Student: The target is a PRD domain-containing protein from Serratia: MHQGLNTLRQAKVIDEDIYQGMLAVVEQLQQHCQCPLPAEQGWLAIAHMANALMRCRQQQTVSPLDNEILAEIAEAGKLEVLRELNNALMKNFTLELHPDEEGYLLVNWYSLSKA

The starting minibinder is: SRKRKLYKYLIKSYRDLKERIEKAAEEMEEESDDDDDEELVEALYKAIGEIDEAIEKLEKLIKEQ

Predicted starting complex, target first:
Amino acid sequence: MHQGLNTLRQAKVIDEDIYQGMLAVVEQLQQHCQCPLPAEQGWLAIAHMANALMRCRQQQTVSPLDNEILAEIAEAGKLEVLRELNNALMKNFTLELHPDEEGYLLVNWYSLSKA
Amino acid sequence: SRKRKLYKYLIKSYRDLKERIEKAAEEMEEESDDDDDEELVEALYKAIGEIDEAIEKLEKLIKEQ
Repeated sequence: MHQGLNTLRQAKVIDEDIYQGMLAVVEQLQQHCQCPLPAEQGWLAIAHMANALMRCRQQQTVSPLDNEILAEIAEAGKLEVLRELNNALMKNFTLELHPDEEGYLLVNWYSLSKA
Repeated sequence: SRKRKLYKYLIKSYRDLKERIEKAAEEMEEESDDDDDEELVEALYKAIGEIDEAIEKLEKLIKEQ
């Protein structure tokens, strides 16, 4: 997981400050779950967030998330918990998260929680 | 279904990440002959393969829905 993030940093896919913040995100997620993150699903979730932050920094647009997907997360009883988790993770960064990227990150964390 | 939409959104995000990594790998191959850059390019292609595997798993889940 750290090696994959370092690869993205070295290739300049992600900026240095995003790399450093994502190392903290990994640690915080492991503390939250009280277990190591799954190798494959954890890596993909981390890479997804790092890329989403780069999109926000570069002011790239994404398609709005379908409200039916958010409704699925809400019906599972996880929308508020995952939104608060995401807000805590975003404290490692000083950039502004686009509202449509928030939805993608919630899907990201929801998918990881089912792994 | 909503699960199909969820899996399709993940695939879209993973494809965007894959394309960024592919662009970075192609640019490095064109601009450098350094041995250290070769190891980095190999790591980028490994990451691309891992993303492709995740997309294939999601596509299978969509078909099973």

Tutor: Every structure and binding outcome here comes from prediction, and none has been measured.

Student: Binder K5 forms salt bridges with target D66 and E68 and touches I69, while binder Y14 rests on target L44. Does K5Q/Y14Q help or hurt?

Tutor: It hurts predicted binding. The glutamines still touch target I69 and L44, but the salt bridges disappear. Losing a positive charge beside acidic residues is a plausible cause, though losing the aromatic ring may also matter.

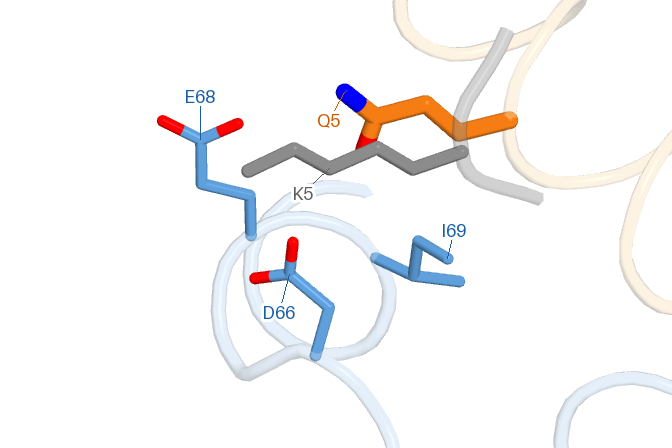
K5Q beside target D66, E68 and I69, with the old side chain gray, the new one orange and target residues blue. Throughout, dashed lines are the polar contacts of just the one model drawn; a bond that most other predictions lack is treated as absent in the text.

Student: Binder K12 hydrogen-bonds to target S63, and binder L40 lies against target T7, Q10 and A11. Would K12Y/L40N make the complex more or less stable?

Tutor: About equally stable in the model, so the starting design stays the current lead. Y12 meets target V62 and Y104, and N40 hydrogen-bonds to target Q10, perhaps offsetting the lost contacts.

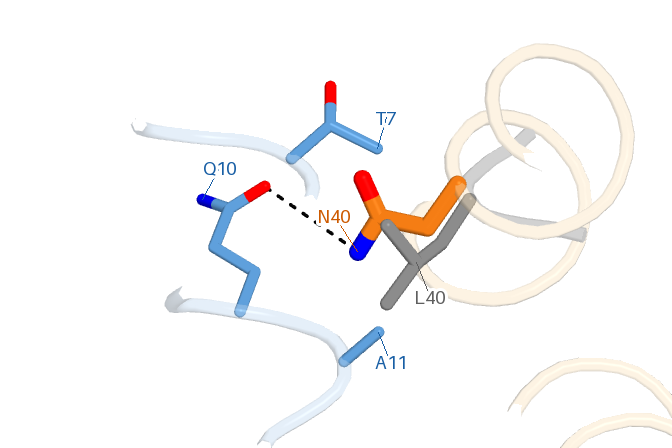
L40N with target T7, Q10 and A11.

Student: Binder I51 grazes target L44, and binder K57 pairs with target E40. With I51V/K57E, would binding remain the same?

Tutor: Yes, it is predicted to stay about the same, and neither mutation is kept. V51 still grazes target L44, while E57 has no lasting contact, suggesting that this salt bridge contributes little.

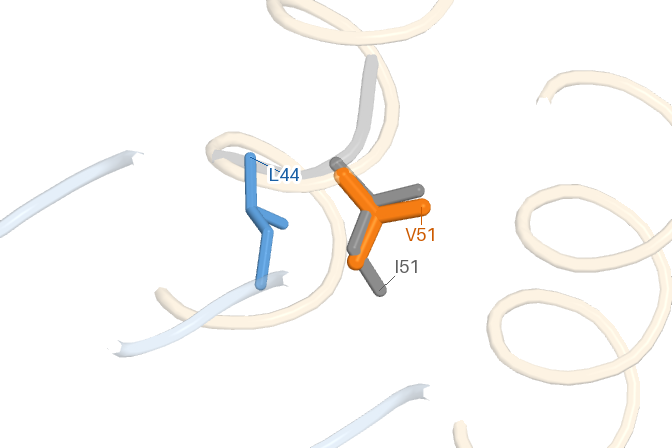
I51V beside target L44.

Student: Binder S13 hydrogen-bonds to target H48, and binder Y14 sits on target L44. Does S13Q/Y14H help or hurt?

Tutor: It helps in the prediction, and this mutant becomes the current lead. Q13 lies against target Y104 and hydrogen-bonds to its backbone. H14 touches target L44 and takes over the hydrogen bond to H48. The pair seems to satisfy more polar groups, but neither mutation can be credited alone.

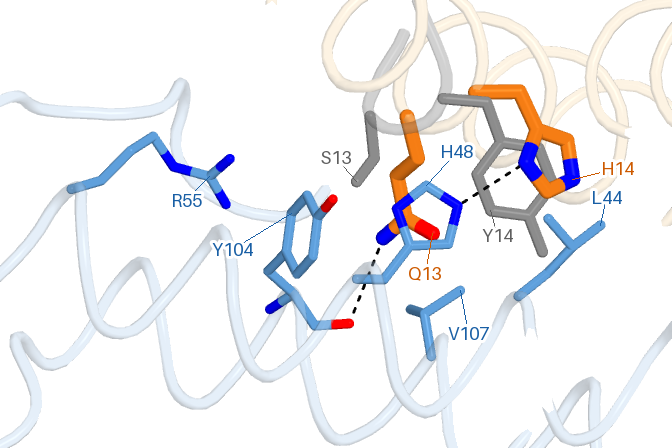
S13Q/Y14H among target L44, H48, R55, Y104 and V107.

Student: Binder K3 forms a salt bridge with target E72 but sits near target K114. Would K3L make the complex more or less stable?

Tutor: About equally stable, as modelled, so K3 stays. Leucine hardly reaches either residue, and removing an attraction together with a repulsion may cancel out.

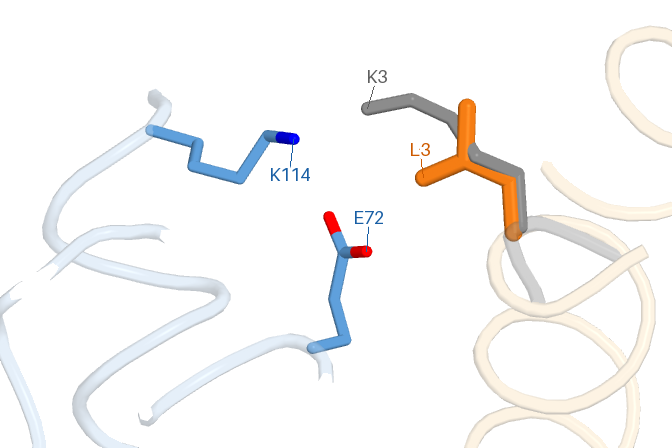
K3L with target E72 and K114.

Student: Binder L17 nestles against target A47, H48 and N51. If L17R were the only change, would binding remain the same?

Tutor: No, it is predicted to decrease. Of those target residues, arginine touches only A47, and binder L6 and L10 lose contacts farther along the helix. A long, charged side chain probably fits poorly here.

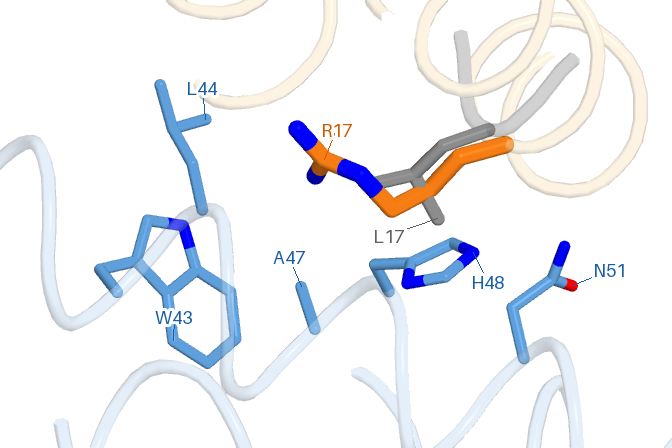
L17R among target W43, L44, A47, H48 and N51.

Student: The binder's own L44, on its second helix, contacts target T7 and A11. Does L44S help or hurt?

Tutor: It hurts badly in the prediction, which no longer places the binder on the target with confidence. There are no reliable new contacts to read, but small, polar serine presumably removes a hydrophobic anchor.

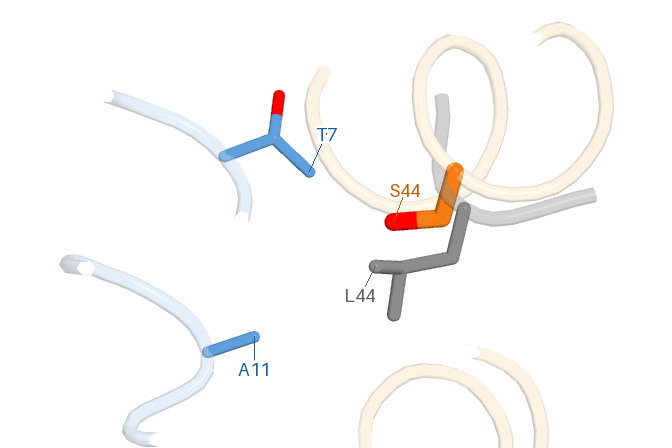
Binder L44S with target T7 and A11.

Student: Back at binder L17, against target A47, H48 and N51, would L17V make the complex more or less stable?

Tutor: Much less stable, by prediction. Valine keeps target A47 and H48 but misses N51, and binder H14 loses its hydrogen bond. Being hydrophobic seems insufficient: valine is shorter than leucine, and its branching near the backbone suits helices less well.

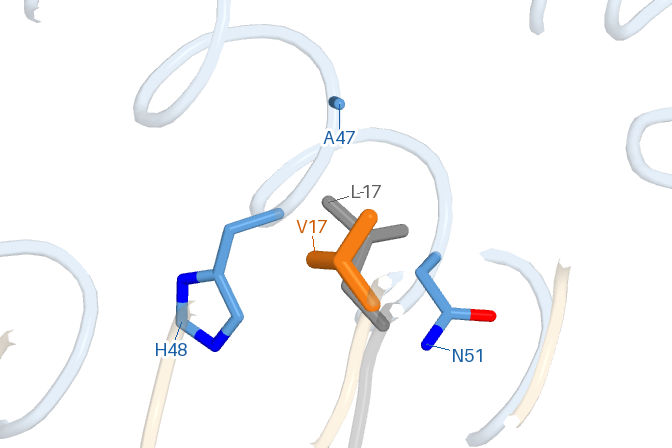
L17V with target A47, H48 and N51.

Student: Binder E50 hydrogen-bonds to target W43. With E50I alone, would binding remain the same?

Tutor: No, predicted binding increases, and I50 joins the current lead. It packs against target E40, W43 and L44, although binder K57 loses its salt bridge. Covering this largely nonpolar patch is probably worth more than the hydrogen bond, and removing a negative charge near target E40 may help too.

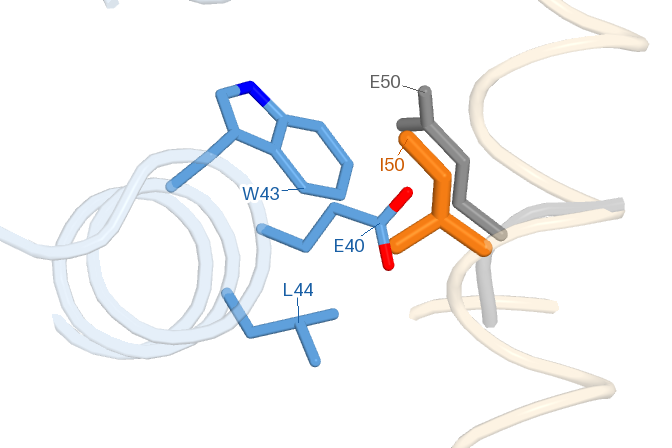
E50I with target E40, W43 and L44.

Student: Binder E53 sits near the like-charged target E40, and binder K57 now just brushes target Q41. Does E53R/K57R help or hurt?

Tutor: It helps predicted binding, and both mutations carry forward. R53 forms a salt bridge with target E40, while R57 only skims target E40 and Q41. Turning repulsion into attraction is the likely explanation, though no mutant isolates it.

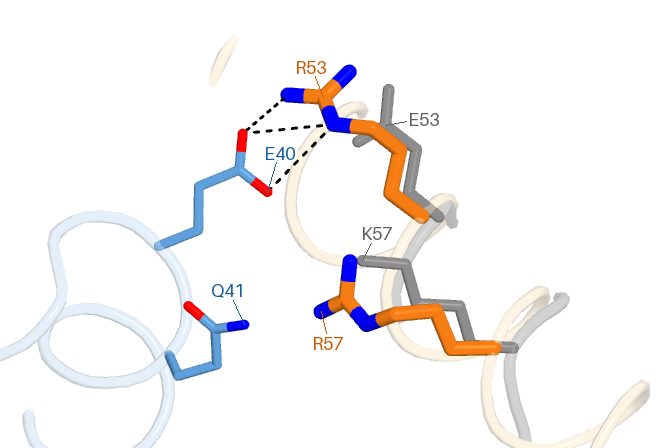
E53R/K57R with target E40 and Q41.

Student: Binder L10 touches target V107 and S111, while binder D37 has no steady partner on the target. Would L10I/D37A make the complex more or less stable?

Tutor: More stable in the model, making this the current lead. I10 keeps only target V107, and A37 still has no partner, so the local contacts do not explain the gain. Elsewhere, binder R2 adds a salt bridge to target E72.

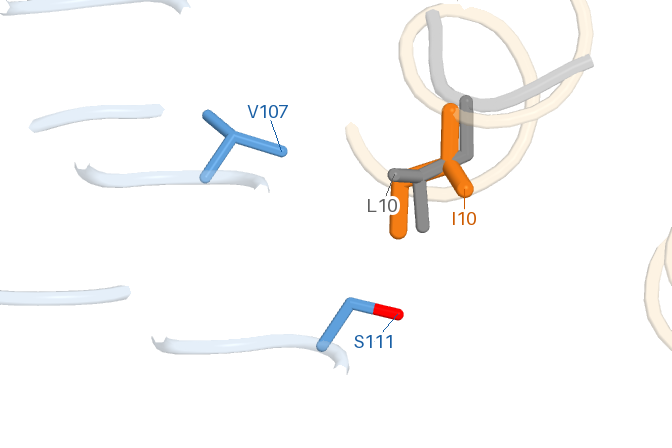
L10I with target V107 and S111.

Student: Binder I10 rests on target V107, and binder H14 touches target L44 and hydrogen-bonds to H48. With I10L/H14L, would binding remain the same?

Tutor: No, it is predicted to fall sharply. L10 scarcely reaches target V107 and S111, and L14 only grazes target L44. Since earlier leads carried L10, losing histidine's packing and hydrogen bond is the stronger suspect, though both mutations may contribute.

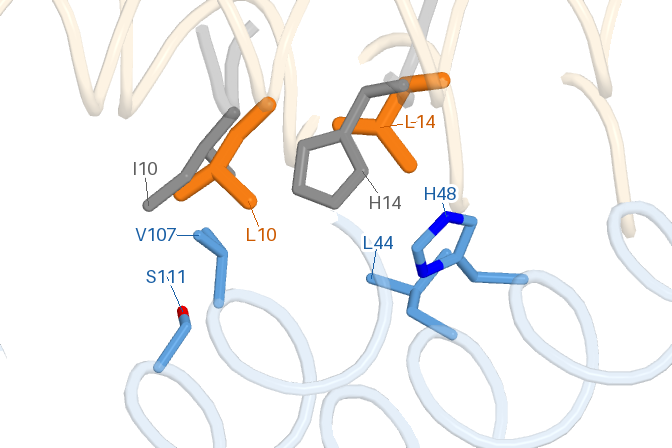
I10L/H14L with target L44, H48, V107 and S111.

Student: Binder R2 lies along target E68, A71 and E72, with salt bridges to E72 and E75. Binder I10 contacts target V107. Does R2V/I10N help or hurt?

Tutor: It hurts computed binding. V2 touches target E68 and E72 but cannot form salt bridges, and N10 trades nonpolar packing for a hydrogen bond to target S111. Either loss could be responsible.

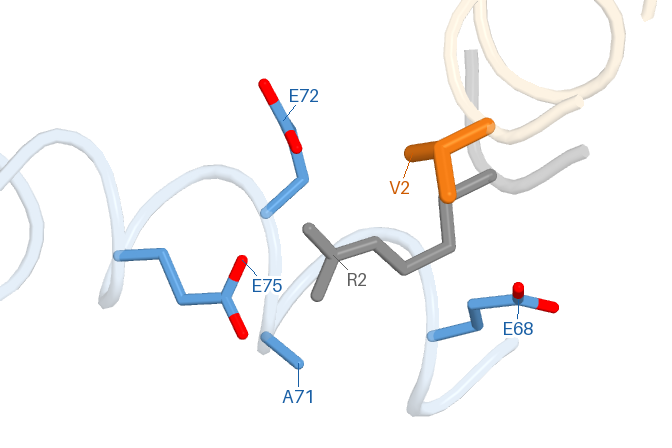
R2V with target E68, A71, E72 and E75.

Student: Binder E39 makes no consistent target contact, and binder A47 sits on target W43. Would E39A/A47E make the complex more or less stable?

Tutor: Less stable, as predicted. A39 remains out of contact, while E47 touches target T7 and W43. Partly burying a charge against tryptophan may be costly, although E39A cannot be ruled out.

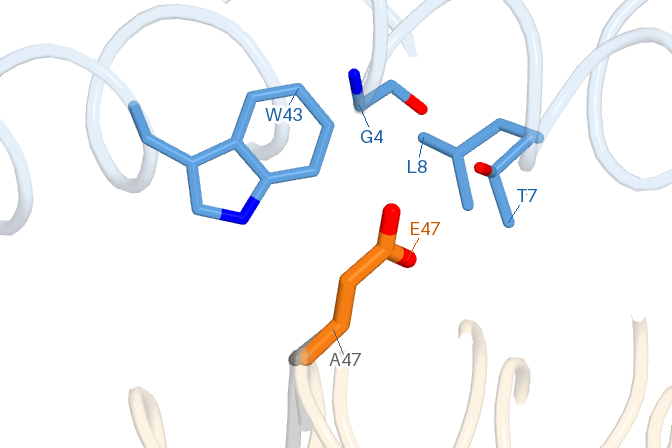
Binder A47E with target G4, T7, L8 and W43.

Student: Binder Y9 contacts target L65, I69, Y104 and V107, and binder I51 meets target L44. With Y9S/I51V, would binding remain the same?

Tutor: Yes, the prediction is about the same, so the current lead stands. V51 keeps its contact, but S9 gives up nearly all the tyrosine's packing. Binder L6 picks up target I69, yet the contacts do not really explain this tolerance.

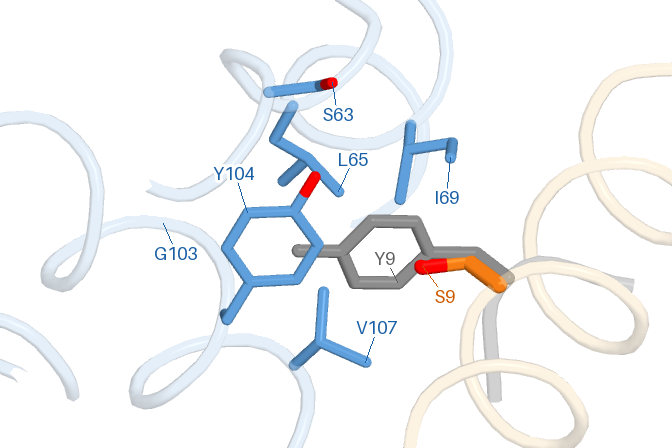
Y9S among target S63, L65, I69, G103, Y104 and V107.

Student: Binder L17 fits against target A47, H48 and N51, while binder R57 skims target E40 and Q41. Does L17S/R57N help or hurt?

Tutor: It hurts predicted binding greatly. S17 hydrogen-bonds to target N51 but loses the packing, and N57 has no steady contact. Given the other mutants at these positions, losing leucine is probably the main cost.

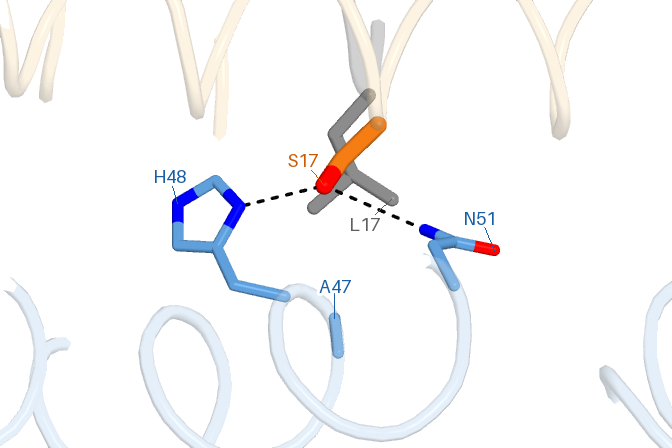
L17S with target A47, H48 and N51.

Student: Binder R2 forms salt bridges with target E72 and E75, and binder K5 with target D66 and E68. Would R2I/K5E make the complex more or less stable?

Tutor: Far less stable in the model. I2 still touches target E68 and E72, and E5 just brushes target I69, but those salt bridges are gone. The acidic patch probably also repels the new glutamate.

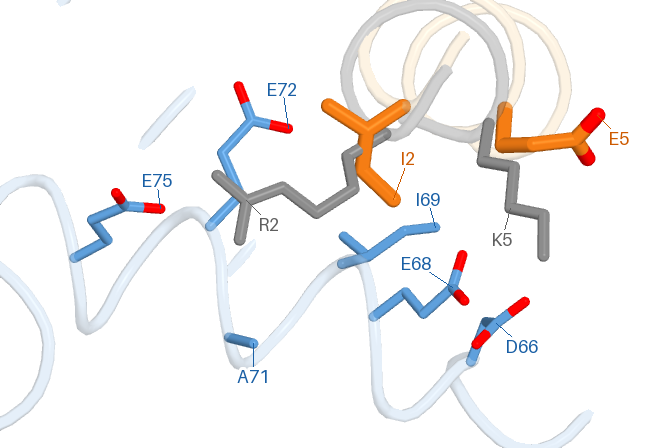
R2I/K5E with target D66, E68, I69, A71, E72 and E75.

Student: Which design comes out best overall?

Tutor: The one carrying L10I/S13Q/Y14H/D37A/E50I/E53R/K57R. It is predicted to bind far better than the starting design, with a confidently modelled interface. Its sequence is: SRKRKLYKYIIKQHRDLKERIEKAAEEMEEESDDDDAEELVEALYKAIGIIDRAIERLEKLIKEQ

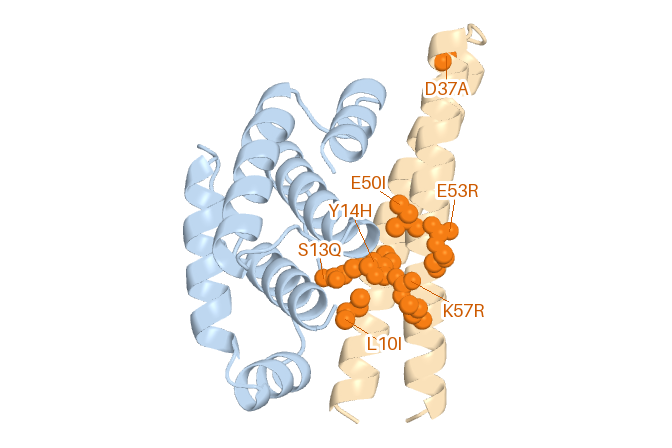
The final complex, with the target pale blue, the binder pale orange and side chains that differ from the start as orange spheres.

Student: What does this target want from a binder?

Tutor: The predictions favor leucine anchors at binder position 17, against target A47, H48 and N51, and at binder position 44, against target T7 and A11. They also favor nonpolar cover for target W43, supplied by binder I50 and the small A47.

Evidence from paired mutations points to positive charges at binder positions 2 and 5, facing target D66, E68, E72 and E75, and at binder position 53, facing target E40. It also supports binder I10 on target V107, and binder Q13 and H14 as hydrogen-bond partners for the target's Y104 backbone and H48. Binder positions 3, 9, 12, 40, 51 and 57 appear more forgiving.

The changes to avoid, on these predictions, are shrinking either leucine anchor, placing a charge at binder position 17 or probably 47, and removing or reversing the positive charges at binder positions 2 and 5.